A nanobody against a DUF2188 domain-containing protein

The target is a DUF2188 domain-containing protein from Comamonadaceae, possibly one domain of a longer chain. Its binding site combines hydrophobic side chains, a glycine-containing loop and the face of a helix.

Target sequence: MNKVKTTELSRPFGQFWPVSVLWEGDGALFPSEQSARWALRAIKRRLAEAGALAYHRGRLQVDPKKVAEIAHELAIEKARQRYSA

Starting nanobody sequence: DVQLVESGGGLVHPGGSLRLSCAASGRTFGLKSMGWFRQAPGKDREFVAAINLNSGSTYYADSVQGRFTISRDNDKNSVYLQMNSLKPEDTAVYYCAASYFGKFISHPEFYNYWGRGTQVTVSS

Predicted complex (target, then binder):
Amino acid sequence: MNKVKTTELSRPFGQFWPVSVLWEGDGALFPSEQSARWALRAIKRRLAEAGALAYHRGRLQVDPKKVAEIAHELAIEKARQRYSA
Amino acid sequence: DVQLVESGGGLVHPGGSLRLSCAASGRTFGLKSMGWFRQAPGKDREFVAAINLNSGSTYYADSVQGRFTISRDNDKNSVYLQMNSLKPEDTAVYYCAASYFGKFISHPEFYNYWGRGTQVTVSS
């Protein structure tokens, strides 16, 4: 029995934060929820392998600095692939 | 990657002042904030001050509000921490840090790059 009712929303759990921090307000890593979720789809496997995802109180949370790092790494790889072909 | 180099630490008497500098170099594109954290012997690393590089908005820990001022140099990717009215409890290693986030700047888990630190000692 590992599920718990999720009545304490938006609080960090150690290094993990609600995914919404990725698009919240000016200065967010992504300009919108849609763009953040699109980007996350592309890197979700890498995030899981890096320990950047956690399930807490029924919600997926993220390690924010690891998301930023991996998103930038993928963007660089895509640019190199264009030149390497 | 991004390299952060701190300077300006040293020994000062209580009531004195120091100015810390941090220069960012390398792939600085996309960095949205820079800040200062400090760690005293036997204590956890704590937030000191941060600045949003785009808006210029500044943020301070309660313990330094009114005594420390963070600023940036638009031309050089550098930030500064002016520390006035220094107290023995300000003694610590001060770390510069940089983040791709412009919010949540008091939380170290949002910072990707860290300097090696500079020692500040306030002693009578």

Numbering is sequential along each chain, without an antibody numbering scheme. The nanobody binds mainly through its third hypervariable loop, CDR3, which meets the target's hydrophobic W17, V21, L22, L29 and P64, the loop around G27, and the helix carrying K65, A68 and H72. All structures and binding effects here are computed, and only experiments could confirm them.

Each round makes replacements in the incumbent, the best design so far. Replaced positions belong to the nanobody and lie in CDR3 unless noted; the residues they touch belong to the target.

Round 1. The replacements are G to L at position 102 and E to D at position 109. G102 forms a backbone hydrogen bond with G27, while E109 rests against W17, hydrogen-bonds to it and links backbone to backbone with K65. Predicted binding is much weaker. L102 keeps its bond and leans on G27; D109 holds W17 but loses K65. The effects of the two replacements cannot be separated here.

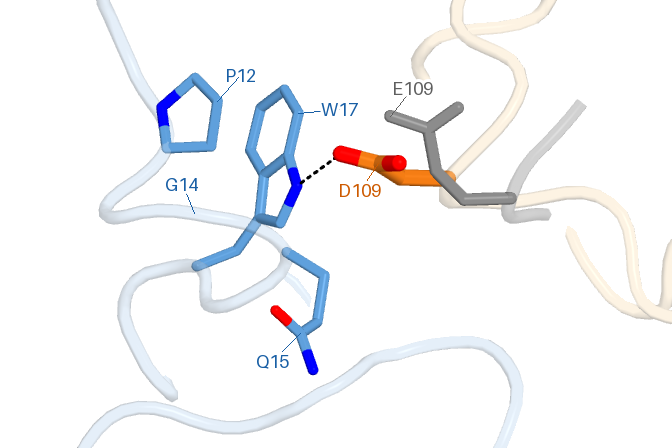
E to D at position 109, with the old side chain gray, the new one orange, and target P12, G14, Q15 and W17 blue. Each close-up shows one of several predicted models, with close polar atoms joined by dashes; the text counts only contacts that most of the models share.

Round 2. G to S at position 102 adds a small side chain where the backbone bonds to G27. The replacement is predicted to be harmful. That bond survives, so the contacts offer no explanation. The loop may need a backbone shape that glycine adopts more easily.

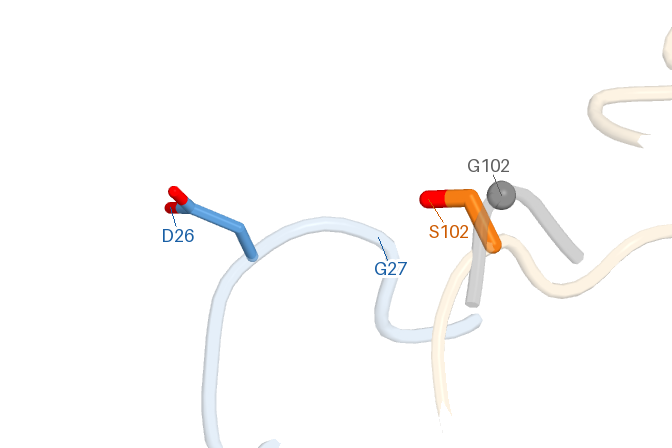
G to S at position 102, beside target D26 and G27.

Round 3. Y to F at position 100 accompanies E to H at position 109. Y100 lies against A68 and H72, and E109 bonds to W17 and K65. The variant is inferior by the score. F100 keeps the tyrosine's contacts, whereas H109 turns to Q15 and a hydrogen bond with D63. Leaving W17 and K65 is a plausible cost, though neither replacement is isolated.

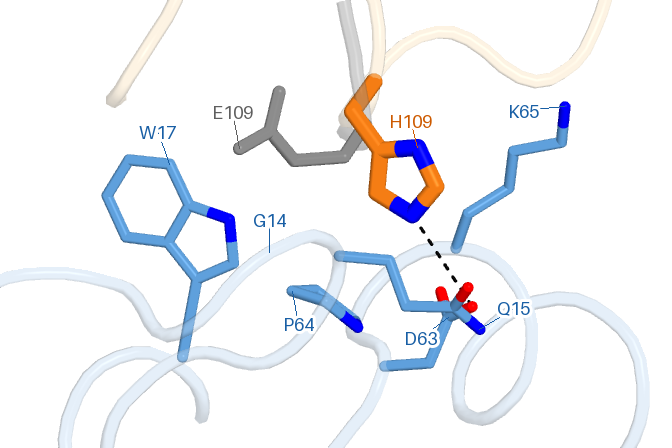
E to H at position 109, with target Q15, W17, D63 and K65.

Round 4. Y to I at position 100 is paired with N to D at position 112. Y100 covers A68 and H72; N112 touches K65 and hydrogen-bonds to its backbone. The pair is predicted to be severely damaging, and the nanobody can no longer be placed reliably. Losing the flat ring could be responsible, as could putting a negative charge near the target's E69.

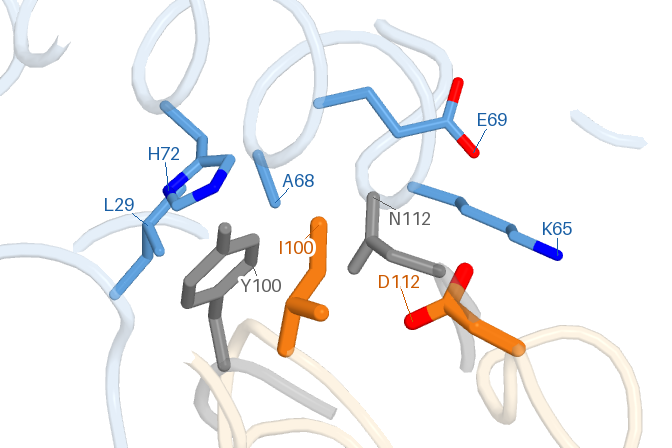
Y to I at position 100 and N to D at position 112, with target K65, A68, E69 and H72.

Round 5. F to M at position 110 exchanges a ring touching W17, V21 and P64 for a flexible chain. This is expected to reduce affinity. M110 reaches W17 and P64 but misses V21, and the nanobody's E109 loses its backbone bond to K65. Methionine probably fills this hydrophobic patch less completely.

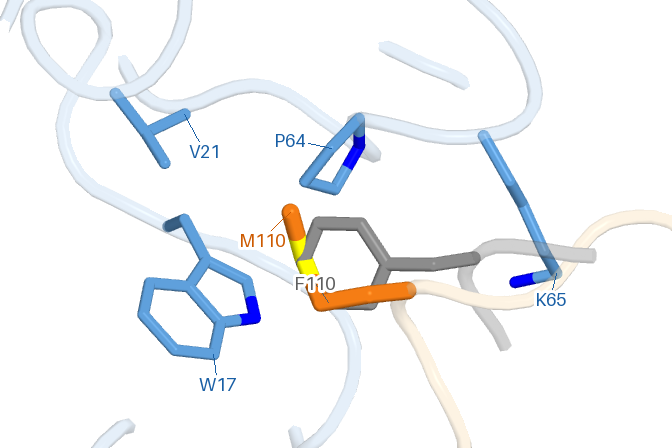
F to M at position 110, among target W17, V21, P64 and K65.

Round 6. F to G at position 29, in CDR1, comes with F to I at position 110. The nanobody's F29 only grazes H72, while F110 sits against W17, V21 and P64. Predicted binding is far weaker, with no dependable model of the complex. Isoleucine may fit the patch poorly, or glycine may loosen CDR1.

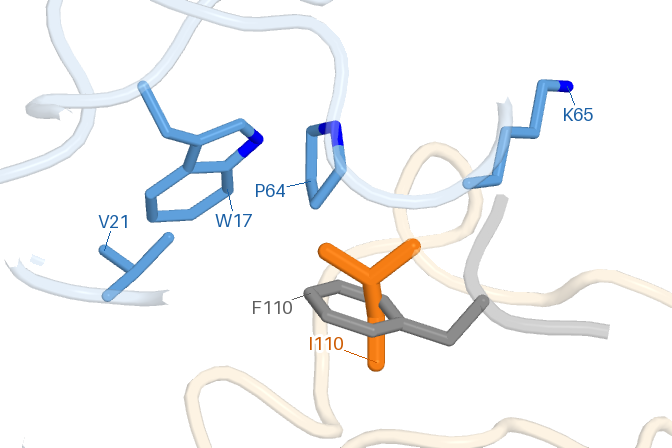
F to I at position 110, with target W17, V21, P64 and K65.

Round 7. E to Q at position 109 removes the charge from a residue bonded to W17 and K65. The replacement is predicted to be harmful. Q109 keeps the K65 backbone bond but, like histidine earlier, leaves W17 for Q15 and D63. A carboxylate may be the better partner for the tryptophan's ring NH.

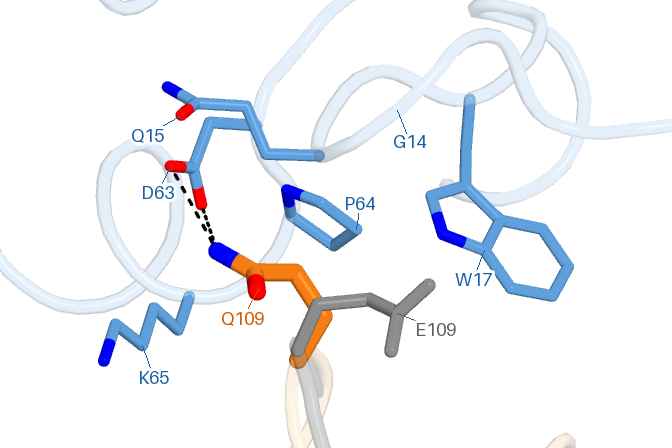
E to Q at position 109, near target Q15, W17, D63 and K65.

Round 8. F to S at position 101 alters the side chain nestled among L22, L29 and P64. The variant is greatly inferior by the score, and its binding position becomes uncertain. A small polar serine presumably leaves this hydrophobic surface unfilled.

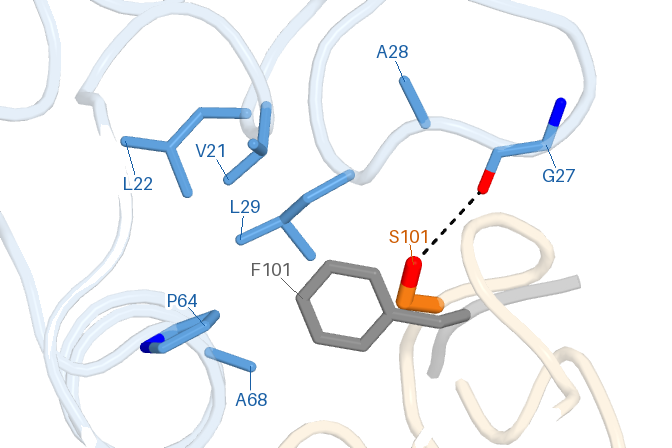
F to S at position 101, with target L22, L29 and P64.

Round 9. G to K at position 102 puts a long, positive side chain at the backbone link to G27. This is expected to reduce affinity. K102 touches G27, but the link disappears, as does a hydrogen bond from the nanobody's K32, in CDR1, to the backbone of A28. Together with serine, this suggests that side chains are awkward here.

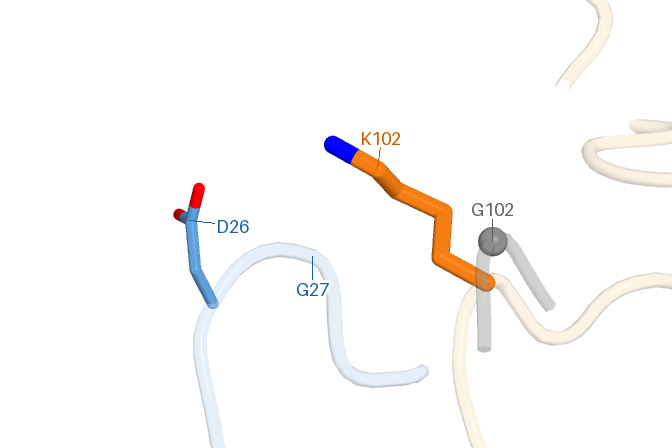
G to K at position 102, beside target D26 and G27.

Round 10. Y to A at position 111 trims a residue that only brushes K65. The replacement is predicted to be harmless but brings no clear gain, so the starting design remains the incumbent. A111 is just as peripheral, while the nanobody's R27 gains contact with I76 and its F104 loses V21. The tyrosine ring apparently contributes little.

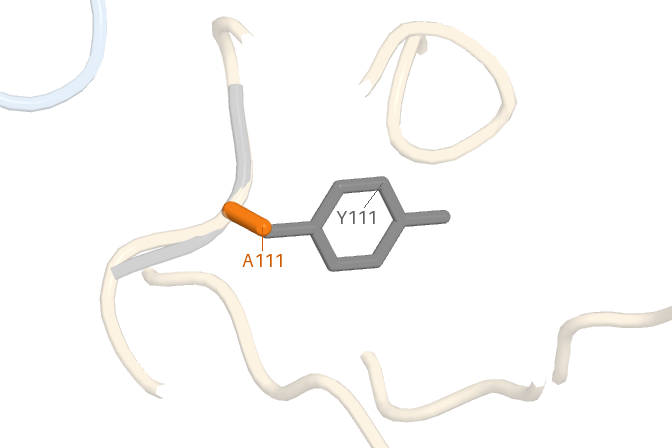
Y to A at position 111, with no target residue close enough to be drawn.

Round 11. N to L at position 112 removes an amide that touches K65 and hydrogen-bonds to its backbone. Predicted binding is stronger, and this variant becomes the incumbent. L112 lies against K65 and E69, and the nanobody's K103 now touches G27. Lysine and glutamate have nonpolar stems beneath their charged tips, and covering these probably outweighs the lost hydrogen bond.

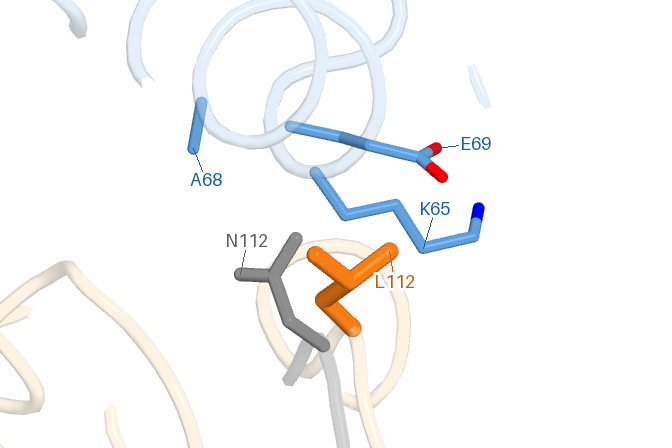
N to L at position 112, with target K65, A68 and E69.

Round 12. E to D at position 109 is now tried alone. In this incumbent, E109 touches Q15 and W17 without hydrogen-bonding to either. The replacement is predicted to be advantageous and is carried forward. D109 keeps these contacts and restores the bond to W17, perhaps because a shorter chain positions the carboxylate better. This points to L102 as the problem in round 1, although the background then was different.

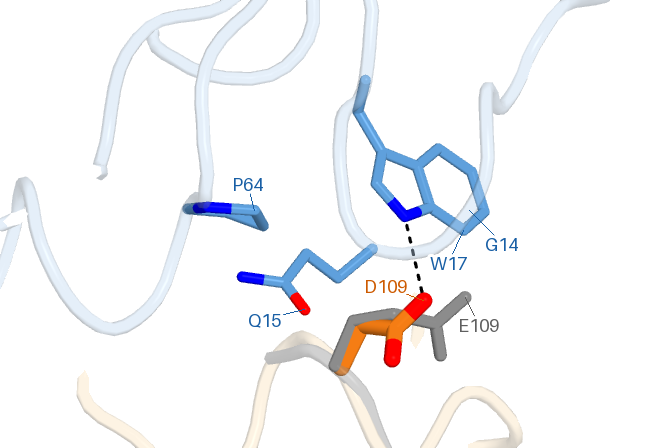
E to D at position 109, with target G14, Q15, W17 and P64.

Round 13. K to T at position 103 is combined with S to N at position 106. K103 touches G27, while S106 has no lasting contact. The pair is expected to enhance affinity, and both replacements join the incumbent. T103 meets G25 as well as G27, and N106 reaches V4. The broader interface may explain the gain, but neither replacement can be credited individually.

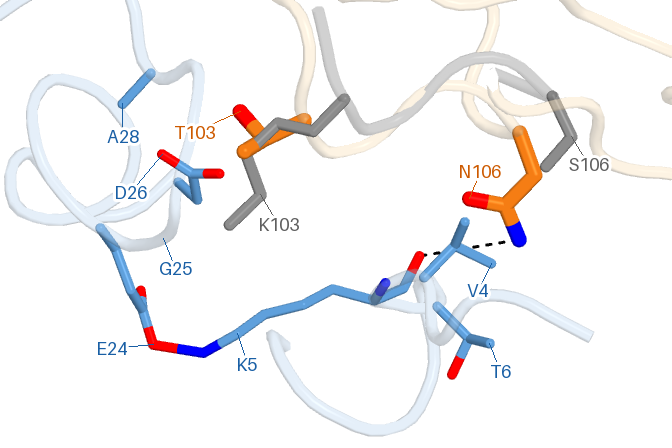
K to T at position 103 and S to N at position 106, with target V4, K5, T6, E24 and G25.

Round 14. Y to F at position 100 removes the hydroxyl from the ring lying against A68 and H72. The replacement is predicted to be tolerated, with no clear advantage, and tyrosine stays. F100 makes the same contacts, suggesting that the hydroxyl is dispensable and that H109 was the liability in round 3.

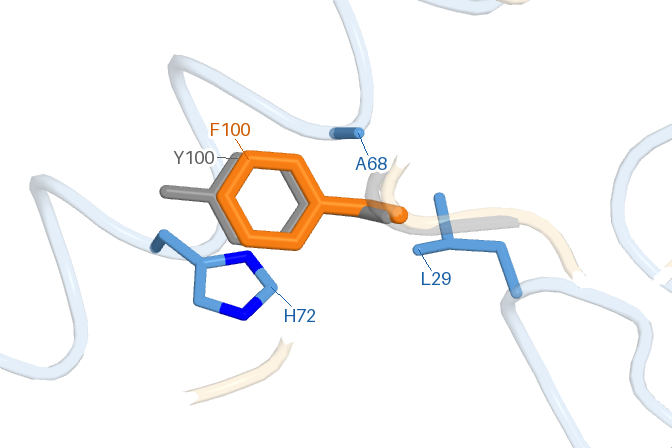
Y to F at position 100, against target L29, A68 and H72.

Round 15. F to R at position 101 substitutes a large, positive side chain for the ring touching L22, L29 and P64. This is predicted to be very harmful, and no trustworthy binding arrangement emerges. Size alone seems insufficient, probably because burying a charge among nonpolar residues is costly.

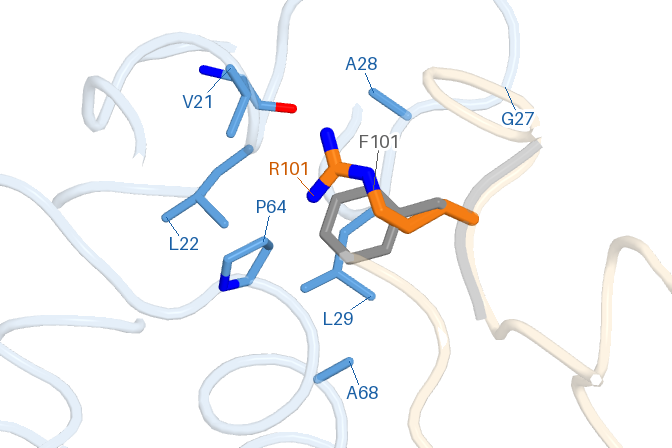
F to R at position 101, laid onto the earlier design's pose, with target L22, L29 and P64.

Round 16. F to V at position 104 comes with L to N at position 112. F104 spans K5, W17 and V21, and L112 covers K65 and E69. The variant is inferior by the score. V104 retains only W17, while N112 regains its bond to K65 but gives up E69. Reversing round 11 probably costs something, so the valine's share is uncertain.

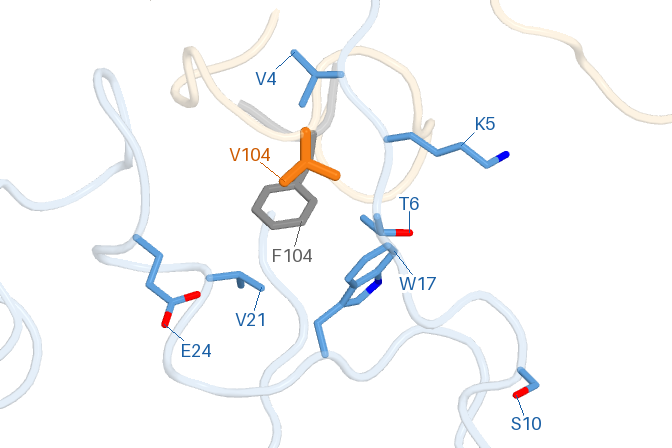
F to V at position 104, with target K5, W17 and V21.

Round 17. G to P at position 30, in CDR1, accompanies F to L at position 110. G30 scarcely meets H72, and F110 contacts W17, V21 and P64. Predicted binding is much weaker, despite a new salt bridge from the nanobody's D109 to R11. P30 remains marginal, and L110, like methionine, misses V21. Poorer filling of the patch is a likely factor, though proline could also strain CDR1.

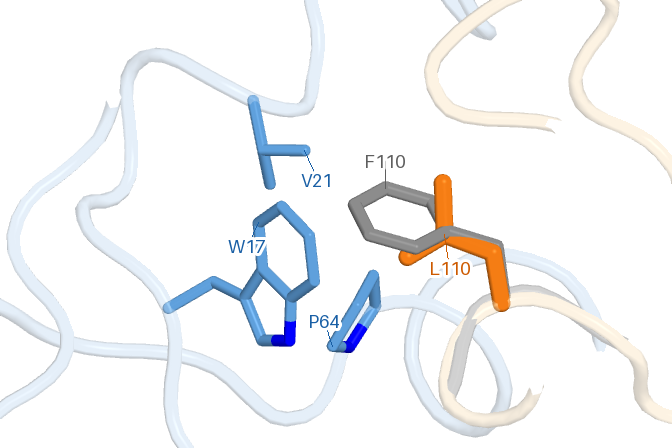
F to L at position 110, among target W17, V21 and P64.

Round 18. N to D at position 106 puts a charge on the residue touching V4. Predicted binding is essentially unchanged, and the incumbent keeps asparagine. D106 contacts T7 instead, suggesting that this edge of the interface accommodates either polar side chain.

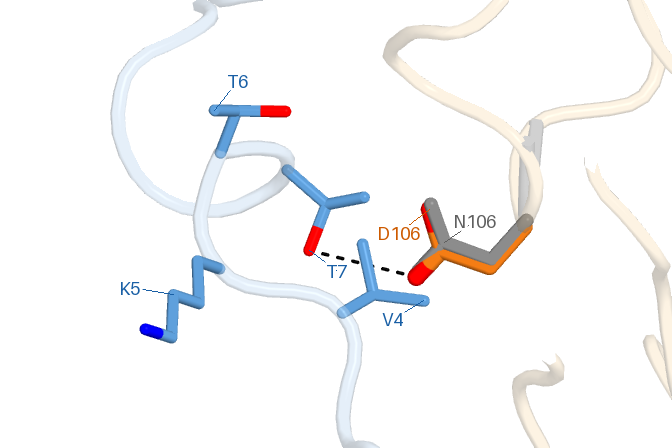
N to D at position 106, alongside target V4, K5, T6 and T7.

Round 19. F to E at position 101 brings a negative charge to the contact with L22, L29 and P64. The replacement is predicted to be highly damaging, leaving the nanobody's placement unresolved. Serine, arginine and glutamate all behave alike, which suggests a need for nonpolar bulk.

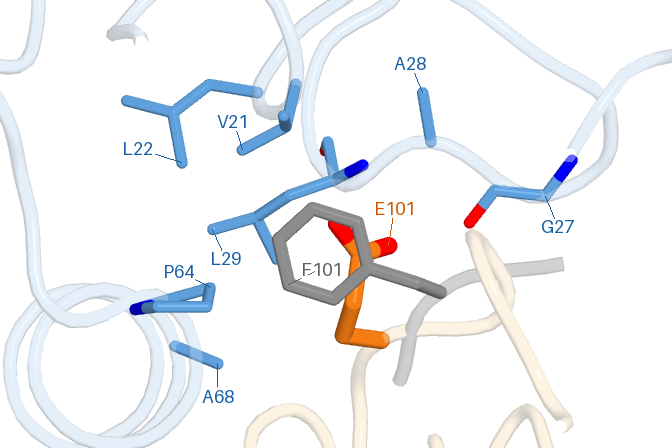
F to E at position 101, with target L22, L29 and P64.

The best design overall is the incumbent from round 13, carrying T103, N106, D109 and L112. Its predicted binding is far stronger than that of the starting nanobody, and its interface is modelled with confidence.

Final nanobody sequence: DVQLVESGGGLVHPGGSLRLSCAASGRTFGLKSMGWFRQAPGKDREFVAAINLNSGSTYYADSVQGRFTISRDNDKNSVYLQMNSLKPEDTAVYYCAASYFGTFINHPDFYLYWGRGTQVTVSS

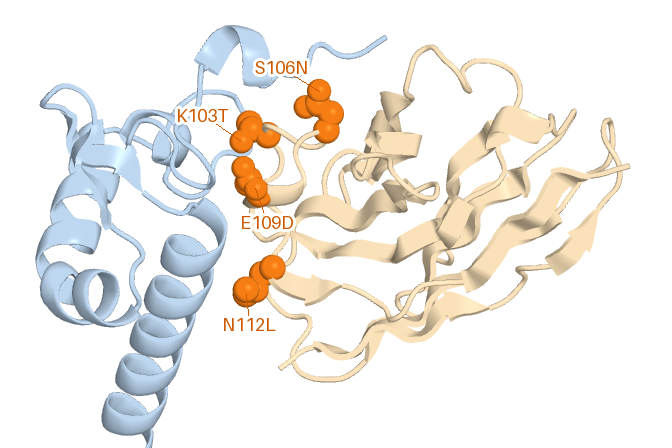
The final complex, with the target pale blue, the nanobody pale orange and side chains that differ from the start as orange spheres.

Against this target, the predictions favor a binder built around aromatic side chains: F101 against the target's L22, L29 and P64, and F110 against W17, V21 and P64. F104 covers the same patch at W17 and V21, though its contribution is never tested alone. At position 100, either tyrosine or phenylalanine suits the target's A68 and H72.

Around this core, the predictions favor glycine at 102 for the backbone bond to the target's G27, a short acidic residue at 109 to hydrogen-bond with W17, and leucine at 112 to cover K65 and E69. T103 and N106 are favored as a pair, while positions 106 and 111 allow some variation. The replacements to avoid, on these estimates, are polar or charged residues at 101, side chains at 102, nonaromatic substitutes at 110, and residues at 109 that turn away from the target's W17.